# Designing a nanobody against PhnG

The target is the bacterial protein PhnG, a subunit of alpha-D-ribose 1-methylphosphonate 5-triphosphate synthase.

Target sequence: MTETAVTEASERLSVLARMAPERISEEAEILLPALGDIEVLQSRSGLVMLPMRDTVTGTDFHLGEVLVSEAHIRLPGGTEGYGMVTGHDLERAMAMAVIDGALAAGVDVERLIRVIAEEAARQAEDDRDTLRAIEATRVDMETF

Starting nanobody, numbered sequentially: EVQLVESGGGLVQAGGSLRLSCVASGIDIRRFSMAWYRQPPGNERDWVATIILKIKMYADSVKGRFTVSRDNAKNTLYLQMNSLEPEDTATYYCWDGGRDIWGQGTLVTVSS

The predicted pose of the binder on its target:
């Protein structure tokens, strides 16, 4: 239960981070009238340290600094939403926070879940197409 | 290239109103966070207001008196300033948060 809930939320964030910029902005803007007066608790970009672990050797290695953008909002009923994405993308982080808050507040949930699931399927198909192209290249090289 | 050009500054008496404009070229302002900052004489630049998507945020010192807005058809960011006080005297700058690009500023002077 706990791990599944965290994974599900993490999967939603990953999908939203890869959604077309104009599409995620439009989805967030559709929600705004229903959410009321949003209080922005945080909207910023900054460098964070990300520890890395070599999964082959199990050894921690070189830490990198990664630019992230994050947004944190509170809805009138006290429900909060949070968005975070790599890079300097304050609009996406805010759109993610709006969508997260809407889901938590029970606003437009069925439609949002369907939109996210359809996008996840699209991204998964794109990933498989990329993998097929890589494997086709590898097979050709090995045959020769 | 991206350019931001502010206008609308001037001399106004305390209690008065003024509307600043920031016309953008080479960028679609709808798709990026846009903000107003101000630099009082001899001081550091202070944040005034931000618009992201359709969400508007204000510094406590201007909340209720200033309104940020944008007109996407004209690619223009606005700052409506009401109930002006002498402490609002500053050069006001338009800022594009996506590219960290500043306008050249427009001076607002509020006399007592």
């Amino acid at each position: 239960m706990t791990e599944t809930a965290v994974t599900e939320a993490s999967e939603r964030l990953s999908v939203l981070a890869r959604m077309a910029p104009e599409r995620i902005s439009e989805e967030a803007e559709i929600l705004l009238p229903a959410l009321g007066d949003i209080e922005v608790l945080q909207s910023r970009s900054g460098l964070v340290m990300l520890p890395m672990r070599d999964t082959v050797t199990g050894t921690d290695f070189h830490l990198g600094e990664v630019l992230v953008s994050e947004a944190h909002i509170r809805l009138p009923g006290g429900t909060e939403g949070y968005g975070m994405v790599t890079g300097h993308d304050l609009e996406r982080a805010m759109a993610m926070a709006v969508i997260d808050g809407a889901l938590a507040a029970g606003v437009d949930v069925e439609r949002l879940i369907r939109v996210i699931a359809e996008e996840a399927a699209r991204q998964a198909e794109d990933d498989r197409d990329t993998l097929r192209a890589i494997e086709a290249t590898r097979v050709d090289m090995e045959t020769f | 290239e991206v350019q931001l050009v502010e206008s609308g500054g001037g001399l106004v008496q305390a209690g008065g109103s003024l509307r600043l404009s920031c016309v953008a070229s080479g960028i679609d302002i709808r798709r990026f966070s846009m903000a107003w900052y101000r630099q009082p004489p001899g001081n550091e630049r202070d944040w005034v207001a931000t618009i992201i998507l359709k969400i508007k945020m204000y510094a406590d010192s201007v909340k209720g008196r200033f309104t940020v807005s944008r007109d996407n058809a004209k690619n223009t960011l606005y700052l409506q300033m009401n109930s002006l006080e002498p402490e609002d005297t500053a050069t006001y700058y338009c800022w594009d948060g996506g590219r960290d690009i500043w306008g050249q500023g427009t001076l607002v002077t509020v006399s007592s």

All structures and outcomes here are computed predictions, not laboratory measurements.

## Design 1: Leu53Pro + Gly98Arg

Should we expect Leu53Pro + Gly98Arg to leave binding intact, or change it?

Prediction: Change it, much for the worse. In the starting nanobody, CDR2's Leu53 rests against target Ser25, Glu29, Met94 and Ala95, while CDR3's Gly98 grazes target His88. The variant cannot be placed reliably. Proline may distort CDR2, but neither substitution is tested alone. The start remains the working design.

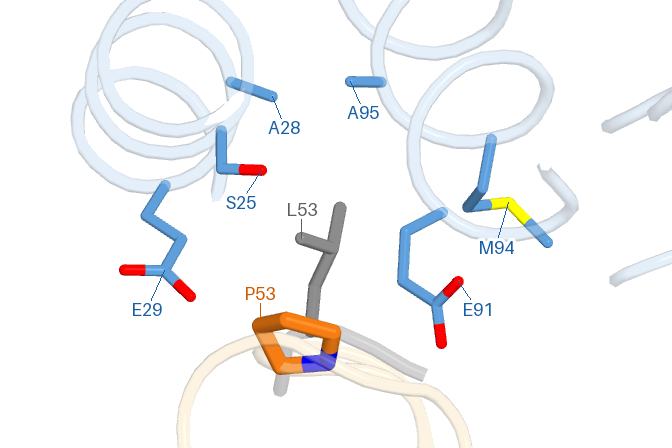
Leu53Pro overlaid on the earlier pose near target Ser25, Glu29, Met94 and Ala95, with the old side chain gray, the new one orange and target residues blue. Each close-up shows one of several predicted models, with close polar atoms joined by dashes; only those that persist from model to model count as bonds in the text.

## Design 2: Phe32Arg

Imagine changing only Phe32Arg. How would predicted affinity compare?

Prediction: Much higher. Both side chains at this CDR1 position only brush target Glu91. The neighboring binder residue, Arg31, stops leaning on target Glu22, meets Ser25 and Glu29, and forms a salt bridge with Glu29. Added positive charge plausibly suits this acidic surface. This becomes the working design.

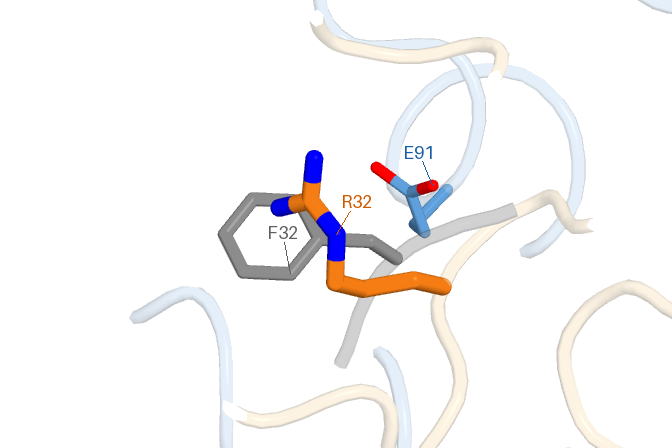
Phe32Arg beside target Glu91.

## Design 3: Ser33Ala + Gly98Lys

What is the net effect on modelled binding of Ser33Ala + Gly98Lys?

Prediction: A gain. In CDR1, Ala33 keeps serine's contact with target Leu90 and its backbone hydrogen bond to Glu91, so the hydroxyl seems dispensable. Lys98 adds a backbone hydrogen bond to target His88, which glycine only skimmed. Either substitution could be responsible, and both carry forward.

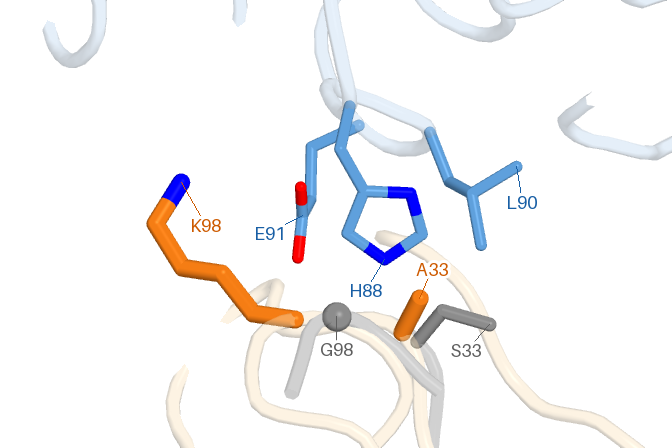
Ser33Ala + Gly98Lys near target His88, Leu90 and Glu91.

## Design 4: Ile52Met

Is Ile52Met expected to be a gain-of-affinity substitution?

Prediction: No, it greatly reduces affinity. In CDR2, methionine meets the same target residues as isoleucine: Leu90, Glu91 and Met94. Binder Arg31 loses close contact with target Ser25 and Glu29 but gains a salt bridge to Glu26. These shifts hardly explain so large a loss; perhaps the site prefers a compact side chain branched at the beta carbon. Ile52 stays.

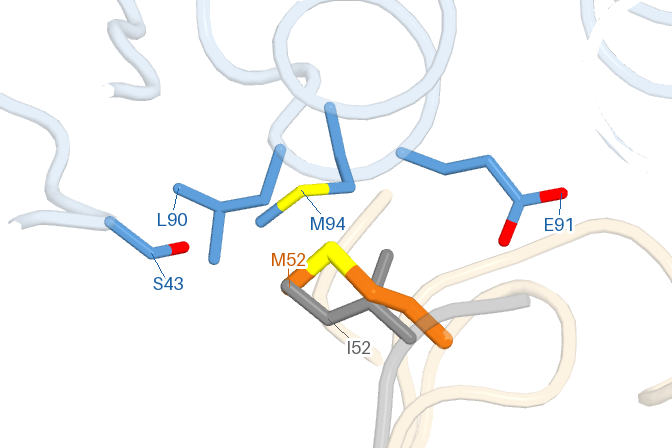
Ile52Met against target Leu90, Glu91 and Met94.

## Design 5: Lys54Ser + Lys98Leu

Should we expect Lys54Ser + Lys98Leu to alter binding?

Prediction: No, it stays about the same. CDR2's Lys54 lies against target Glu29, whereas Ser54 hydrogen-bonds to it through both backbone and side chain. Leu98 gives up the backbone bond to target His88. Elsewhere, binder Arg31 loses its Glu29 salt bridge and binder Arg32 gains a backbone bond to Glu91. Gains and losses may cancel, and neither substitution is kept.

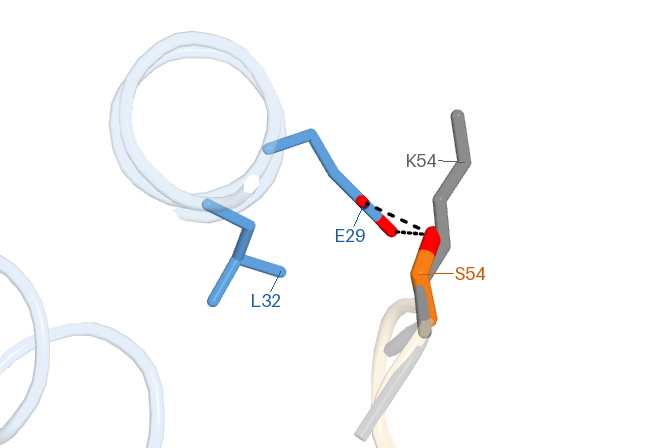
Lys54Ser near target Glu29 and Leu32.

## Design 6: Arg32Met

How would predicted affinity compare if the working design differed only by Arg32Met?

Prediction: Lower. Methionine, like arginine, makes only glancing contact with target Glu91, so contacts do not explain the drop. Losing a positive charge near the target's glutamates is a plausible cause, consistent with Design 2. Arg32 stays.

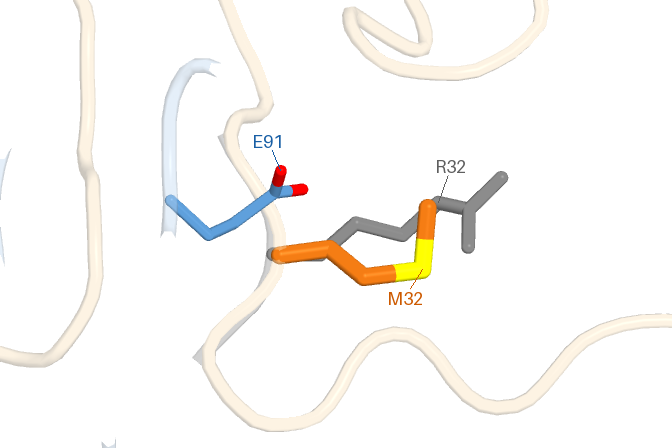
Arg32Met beside target Glu91.

## Design 7: Arg32His + Met57Gln

What net effect does Arg32His + Met57Gln have on computed binding?

Prediction: Essentially none. His32 remains at the fringe of target Glu91, and Gln57 in CDR2 takes over methionine's contact with Val40 on a target strand. Binder Lys98 also settles against Glu91. Histidine is mostly uncharged, so either a full charge at 32 is not essential or Gln57 compensates. The working design is unchanged.

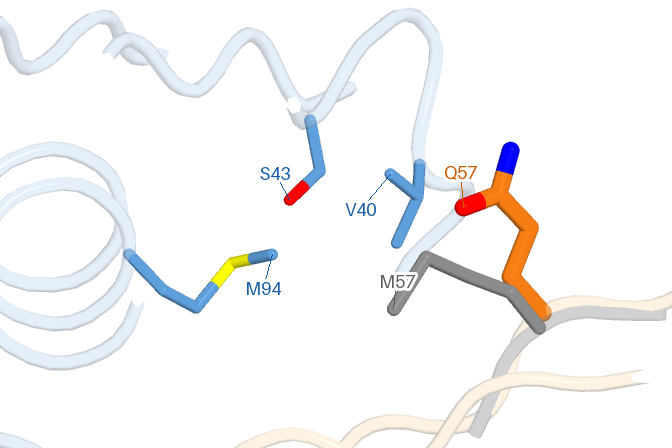
Met57Gln near target Val40, Ser43 and Met94.

## Design 8: Arg32Tyr + Gly97Gln

Does Arg32Tyr + Gly97Gln raise predicted affinity?

Prediction: No, it lowers it sharply. Tyr32 sits more closely against target Glu91 than arginine does. In CDR3, Gln97 replaces glycine's backbone hydrogen bond to target His88 with a side-chain bond, and touches His88 and Leu90. The added contact does not explain the loss. A large uncharged ring at 32 recalls the starting phenylalanine, though Gln97 may also contribute. Both are dropped.

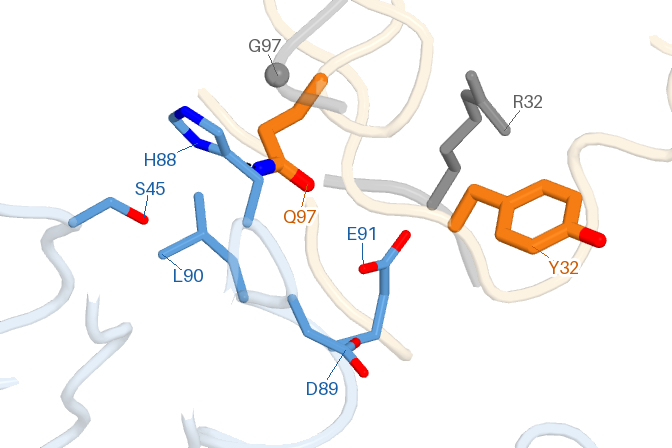
Arg32Tyr + Gly97Gln near target His88, Leu90 and Glu91.

## Design 9: Arg31Lys + Ile52Ser

Should we expect binding to stay intact with Arg31Lys + Ile52Ser?

Prediction: No, it changes much for the worse. CDR1's Arg31 spans target Ser25, Glu26 and Glu29, with a salt bridge to Glu29; Lys31 rests against Glu22 instead. Ser52 hydrogen-bonds to target Glu91 but abandons isoleucine's contacts with Leu90 and Met94. Binder Ala33 and Gly97 lose their backbone bonds, although Leu53 gains one. Keeping the charge at 31 does not preserve this interface, and the pair is discarded.

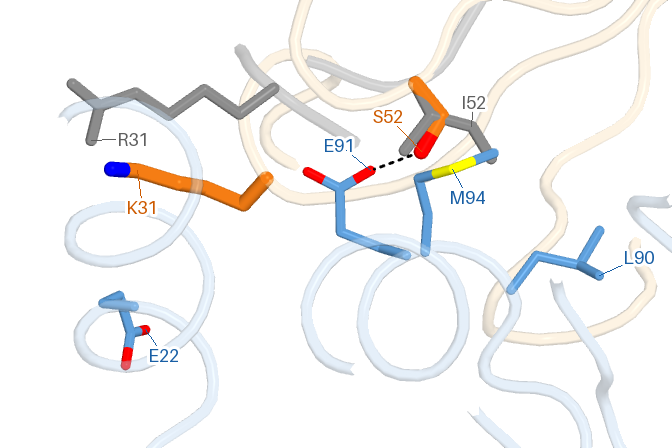
Arg31Lys + Ile52Ser near target Glu22, Leu90, Glu91 and Met94, with the old binder overlaid on the new pose.

## Design 10: Arg31Gln + Ile55Arg

Imagine the working design with Arg31Gln + Ile55Arg. How would modelled affinity compare?

Prediction: Far lower. No dependable binding arrangement emerges. Gln31 cannot form arginine's salt bridge to target Glu29, and Arg55 puts a charge where CDR2's isoleucine nestles against hydrophobic target Leu32 and Met94. Either could be disruptive, and neither is kept.

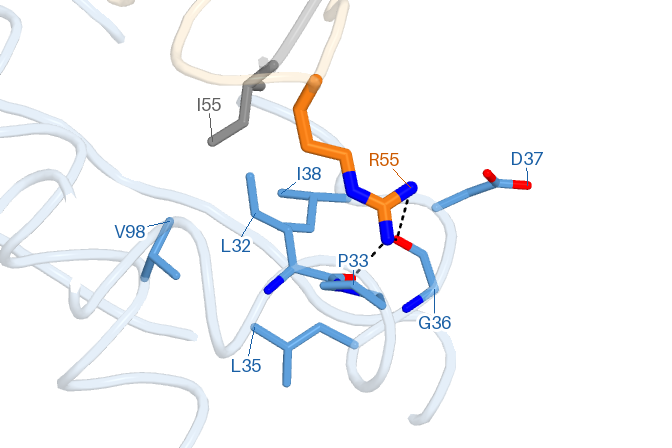
Ile55Arg near target Leu32, Ile38 and Val98.

## Design 11: Leu53Ile + Trp95Leu

What is the net effect on predicted binding of Leu53Ile + Trp95Leu?

Prediction: A large loss. Ile53 keeps leucine's contacts with target Ser25 and Ala95 and adds Glu29, while binder Arg31 stops lying closely against Glu29. In CDR3, Trp95 grazes target Leu90, but Leu95 makes no lasting contact. Tryptophan may support the loop, or the branching at 53 may fit poorly; the pair cannot distinguish these. Both original residues stay.

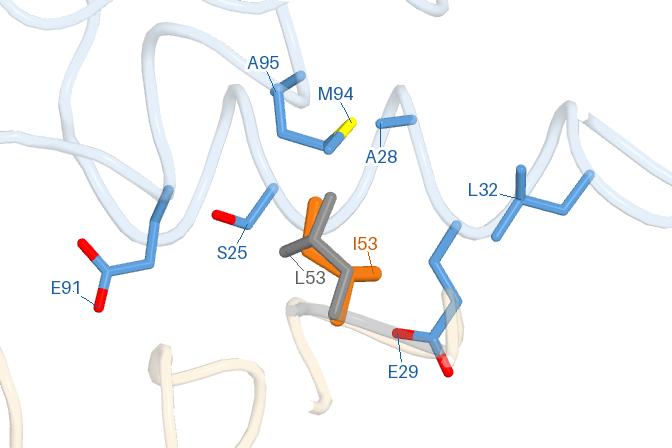
Leu53Ile near target Ser25, Glu29 and Ala95.

## Design 12: Arg31His + Ile52Leu

Is Arg31His + Ile52Leu expected to bring a gain in affinity?

Prediction: No, affinity falls steeply. His31 still touches target Ser25 and Glu29, but a hydrogen bond replaces the salt bridge. Leu52 meets target Leu90, Glu91 and Met94, as isoleucine does, yet like methionine it lacks a beta branch. Lost charge, altered shape or both may matter. The working design stands.

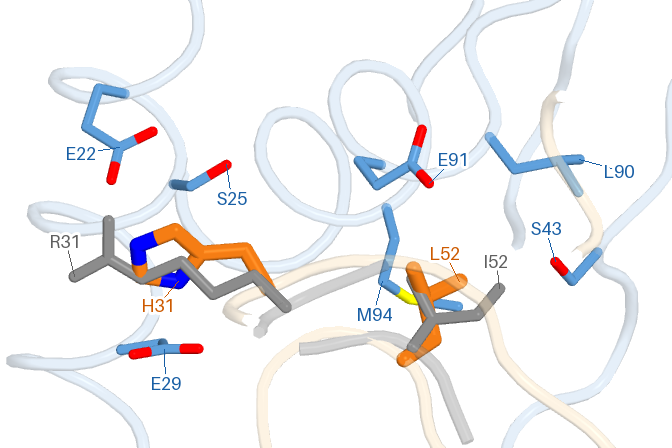
Arg31His + Ile52Leu near target Ser25, Glu29, Leu90, Glu91 and Met94.

## Design 13: Arg31Ala + Ile52Ser

Should we expect Arg31Ala + Ile52Ser to leave binding intact, or change it?

Prediction: Change it, greatly for the worse. Ala31 has no salt bridge and only skims target Ser25 and Glu91. Ser52 again trades nonpolar contact for a hydrogen bond to Glu91, and binder Ala33 loses its backbone bond to that residue. New contacts from binder Leu53 apparently cannot make up for two shortened side chains. Neither substitution carries forward.

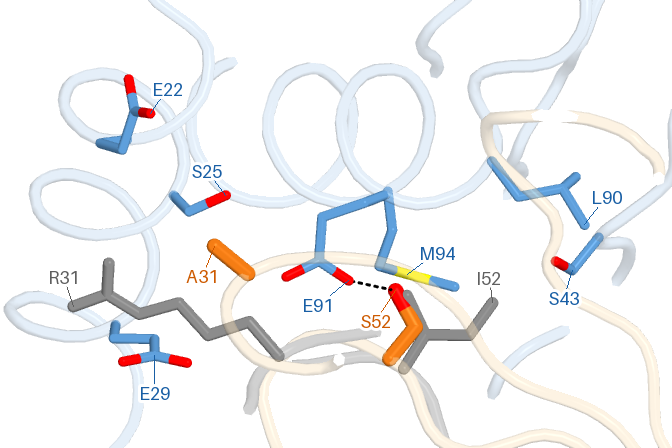
Arg31Ala + Ile52Ser near target Ser25, Glu29, Glu91 and Met94.

## Design 14: Ile52Thr + Gly97Asp

How would predicted affinity compare with Ile52Thr + Gly97Asp in place?

Prediction: Higher. Thr52 keeps the beta branch and the contacts with target Glu91 and Met94, but lets go of Leu90. Asp97 gives up glycine's bond to target His88, lies against His88 and Leu90, and hydrogen-bonds to the backbone of Asp89 and Leu90. Its carboxylate plausibly suits backbone amides where this target loop enters a helix.

Binder Lys98 gains salt bridges to target Asp89 and Glu91, and binder Trp95 closes on Leu90. These gains appear to outweigh losing the Ala33 backbone bond and Lys54's contact with Glu29. Neither substitution can be credited alone, and both join the working design.

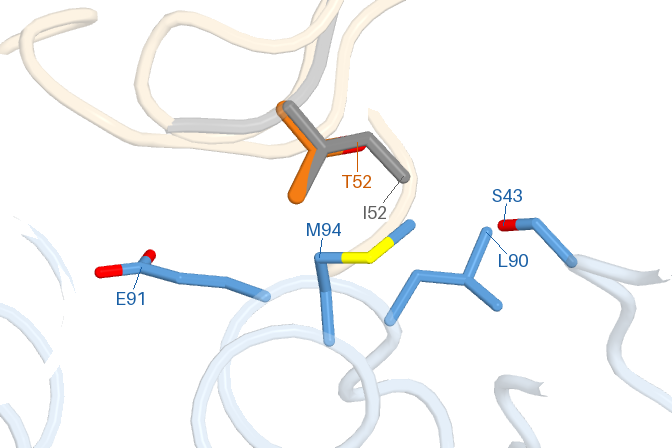
Ile52Thr near target Leu90, Glu91 and Met94.

## Design 15: Arg32Gln + Ile55Leu

What is the net effect on modelled binding of Arg32Gln + Ile55Leu?

Prediction: A large loss. Gln32 loses even arginine's faint contact with target Glu91. Leu55 extends isoleucine's contacts with target Leu32 and Met94 to Ala28, Glu29 and Ala95, but the nanobody shifts. Its Arg31 salt bridge moves from Glu29 to Glu22, its Ala33 leaves Leu90, and framework Trp47 meets target Val40 and Ser43. The displaced fit may be poorer despite the extra contacts. Both substitutions are dropped.

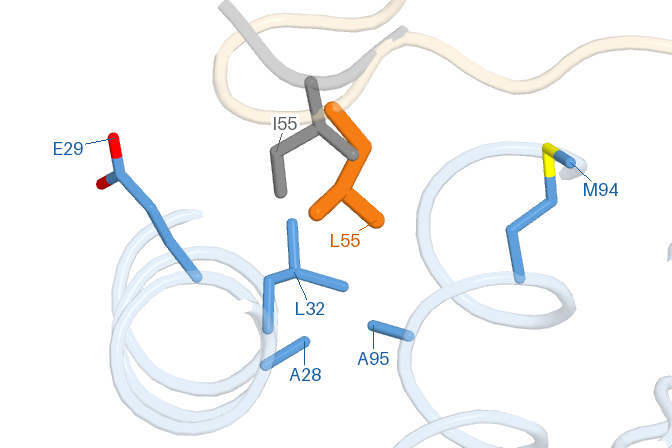
Ile55Leu near target Ala28, Glu29, Leu32, Met94 and Ala95, with the old binder overlaid on the new pose.

## What the predictions favor

Design 14 is the best overall, carrying Phe32Arg + Ser33Ala + Ile52Thr + Gly97Asp + Gly98Lys. It is predicted to bind far better than the start, with a confidently modelled interface.

Final sequence: EVQLVESGGGLVQAGGSLRLSCVASGIDIRRRAMAWYRQPPGNERDWVATITLKIKMYADSVKGRFTVSRDNAKNTLYLQMNSLEPEDTATYYCWDDKRDIWGQGTLVTVSS

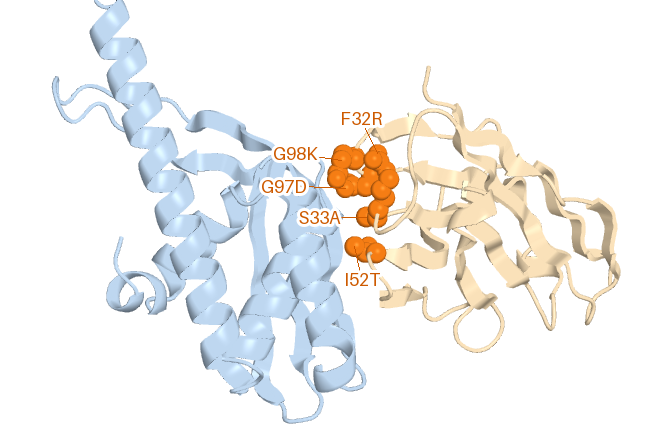
The final complex, with the target pale blue, the binder pale orange and side chains that differ from the start as orange spheres.

Against the target's acidic helical surface, the predictions favor arginine at binder positions 31 and 32. Arg31 pairs with Glu29, although it is never substituted alone. Arg32 makes little contact, yet outperforms both phenylalanine and methionine.

For the patch formed by target Leu32, Met94 and Ala95, they favor nonpolar Leu53 and Ile55, with beta-branched threonine or isoleucine at 52. Binder Met57 covers target Val40, where glutamine may also serve.

Around target His88 to Glu91, they favor small Ala33 and bulky Trp95 against Leu90, Asp97 bonding to the backbone, and Lys98 pairing with Asp89 and Glu91.

The clearest choices to avoid are methionine at 52 and phenylalanine or methionine at 32. Replacing Arg31, Leu53, Ile55 or Trp95, or putting serine or leucine at 52, also looks risky, though that evidence comes only from paired substitutions.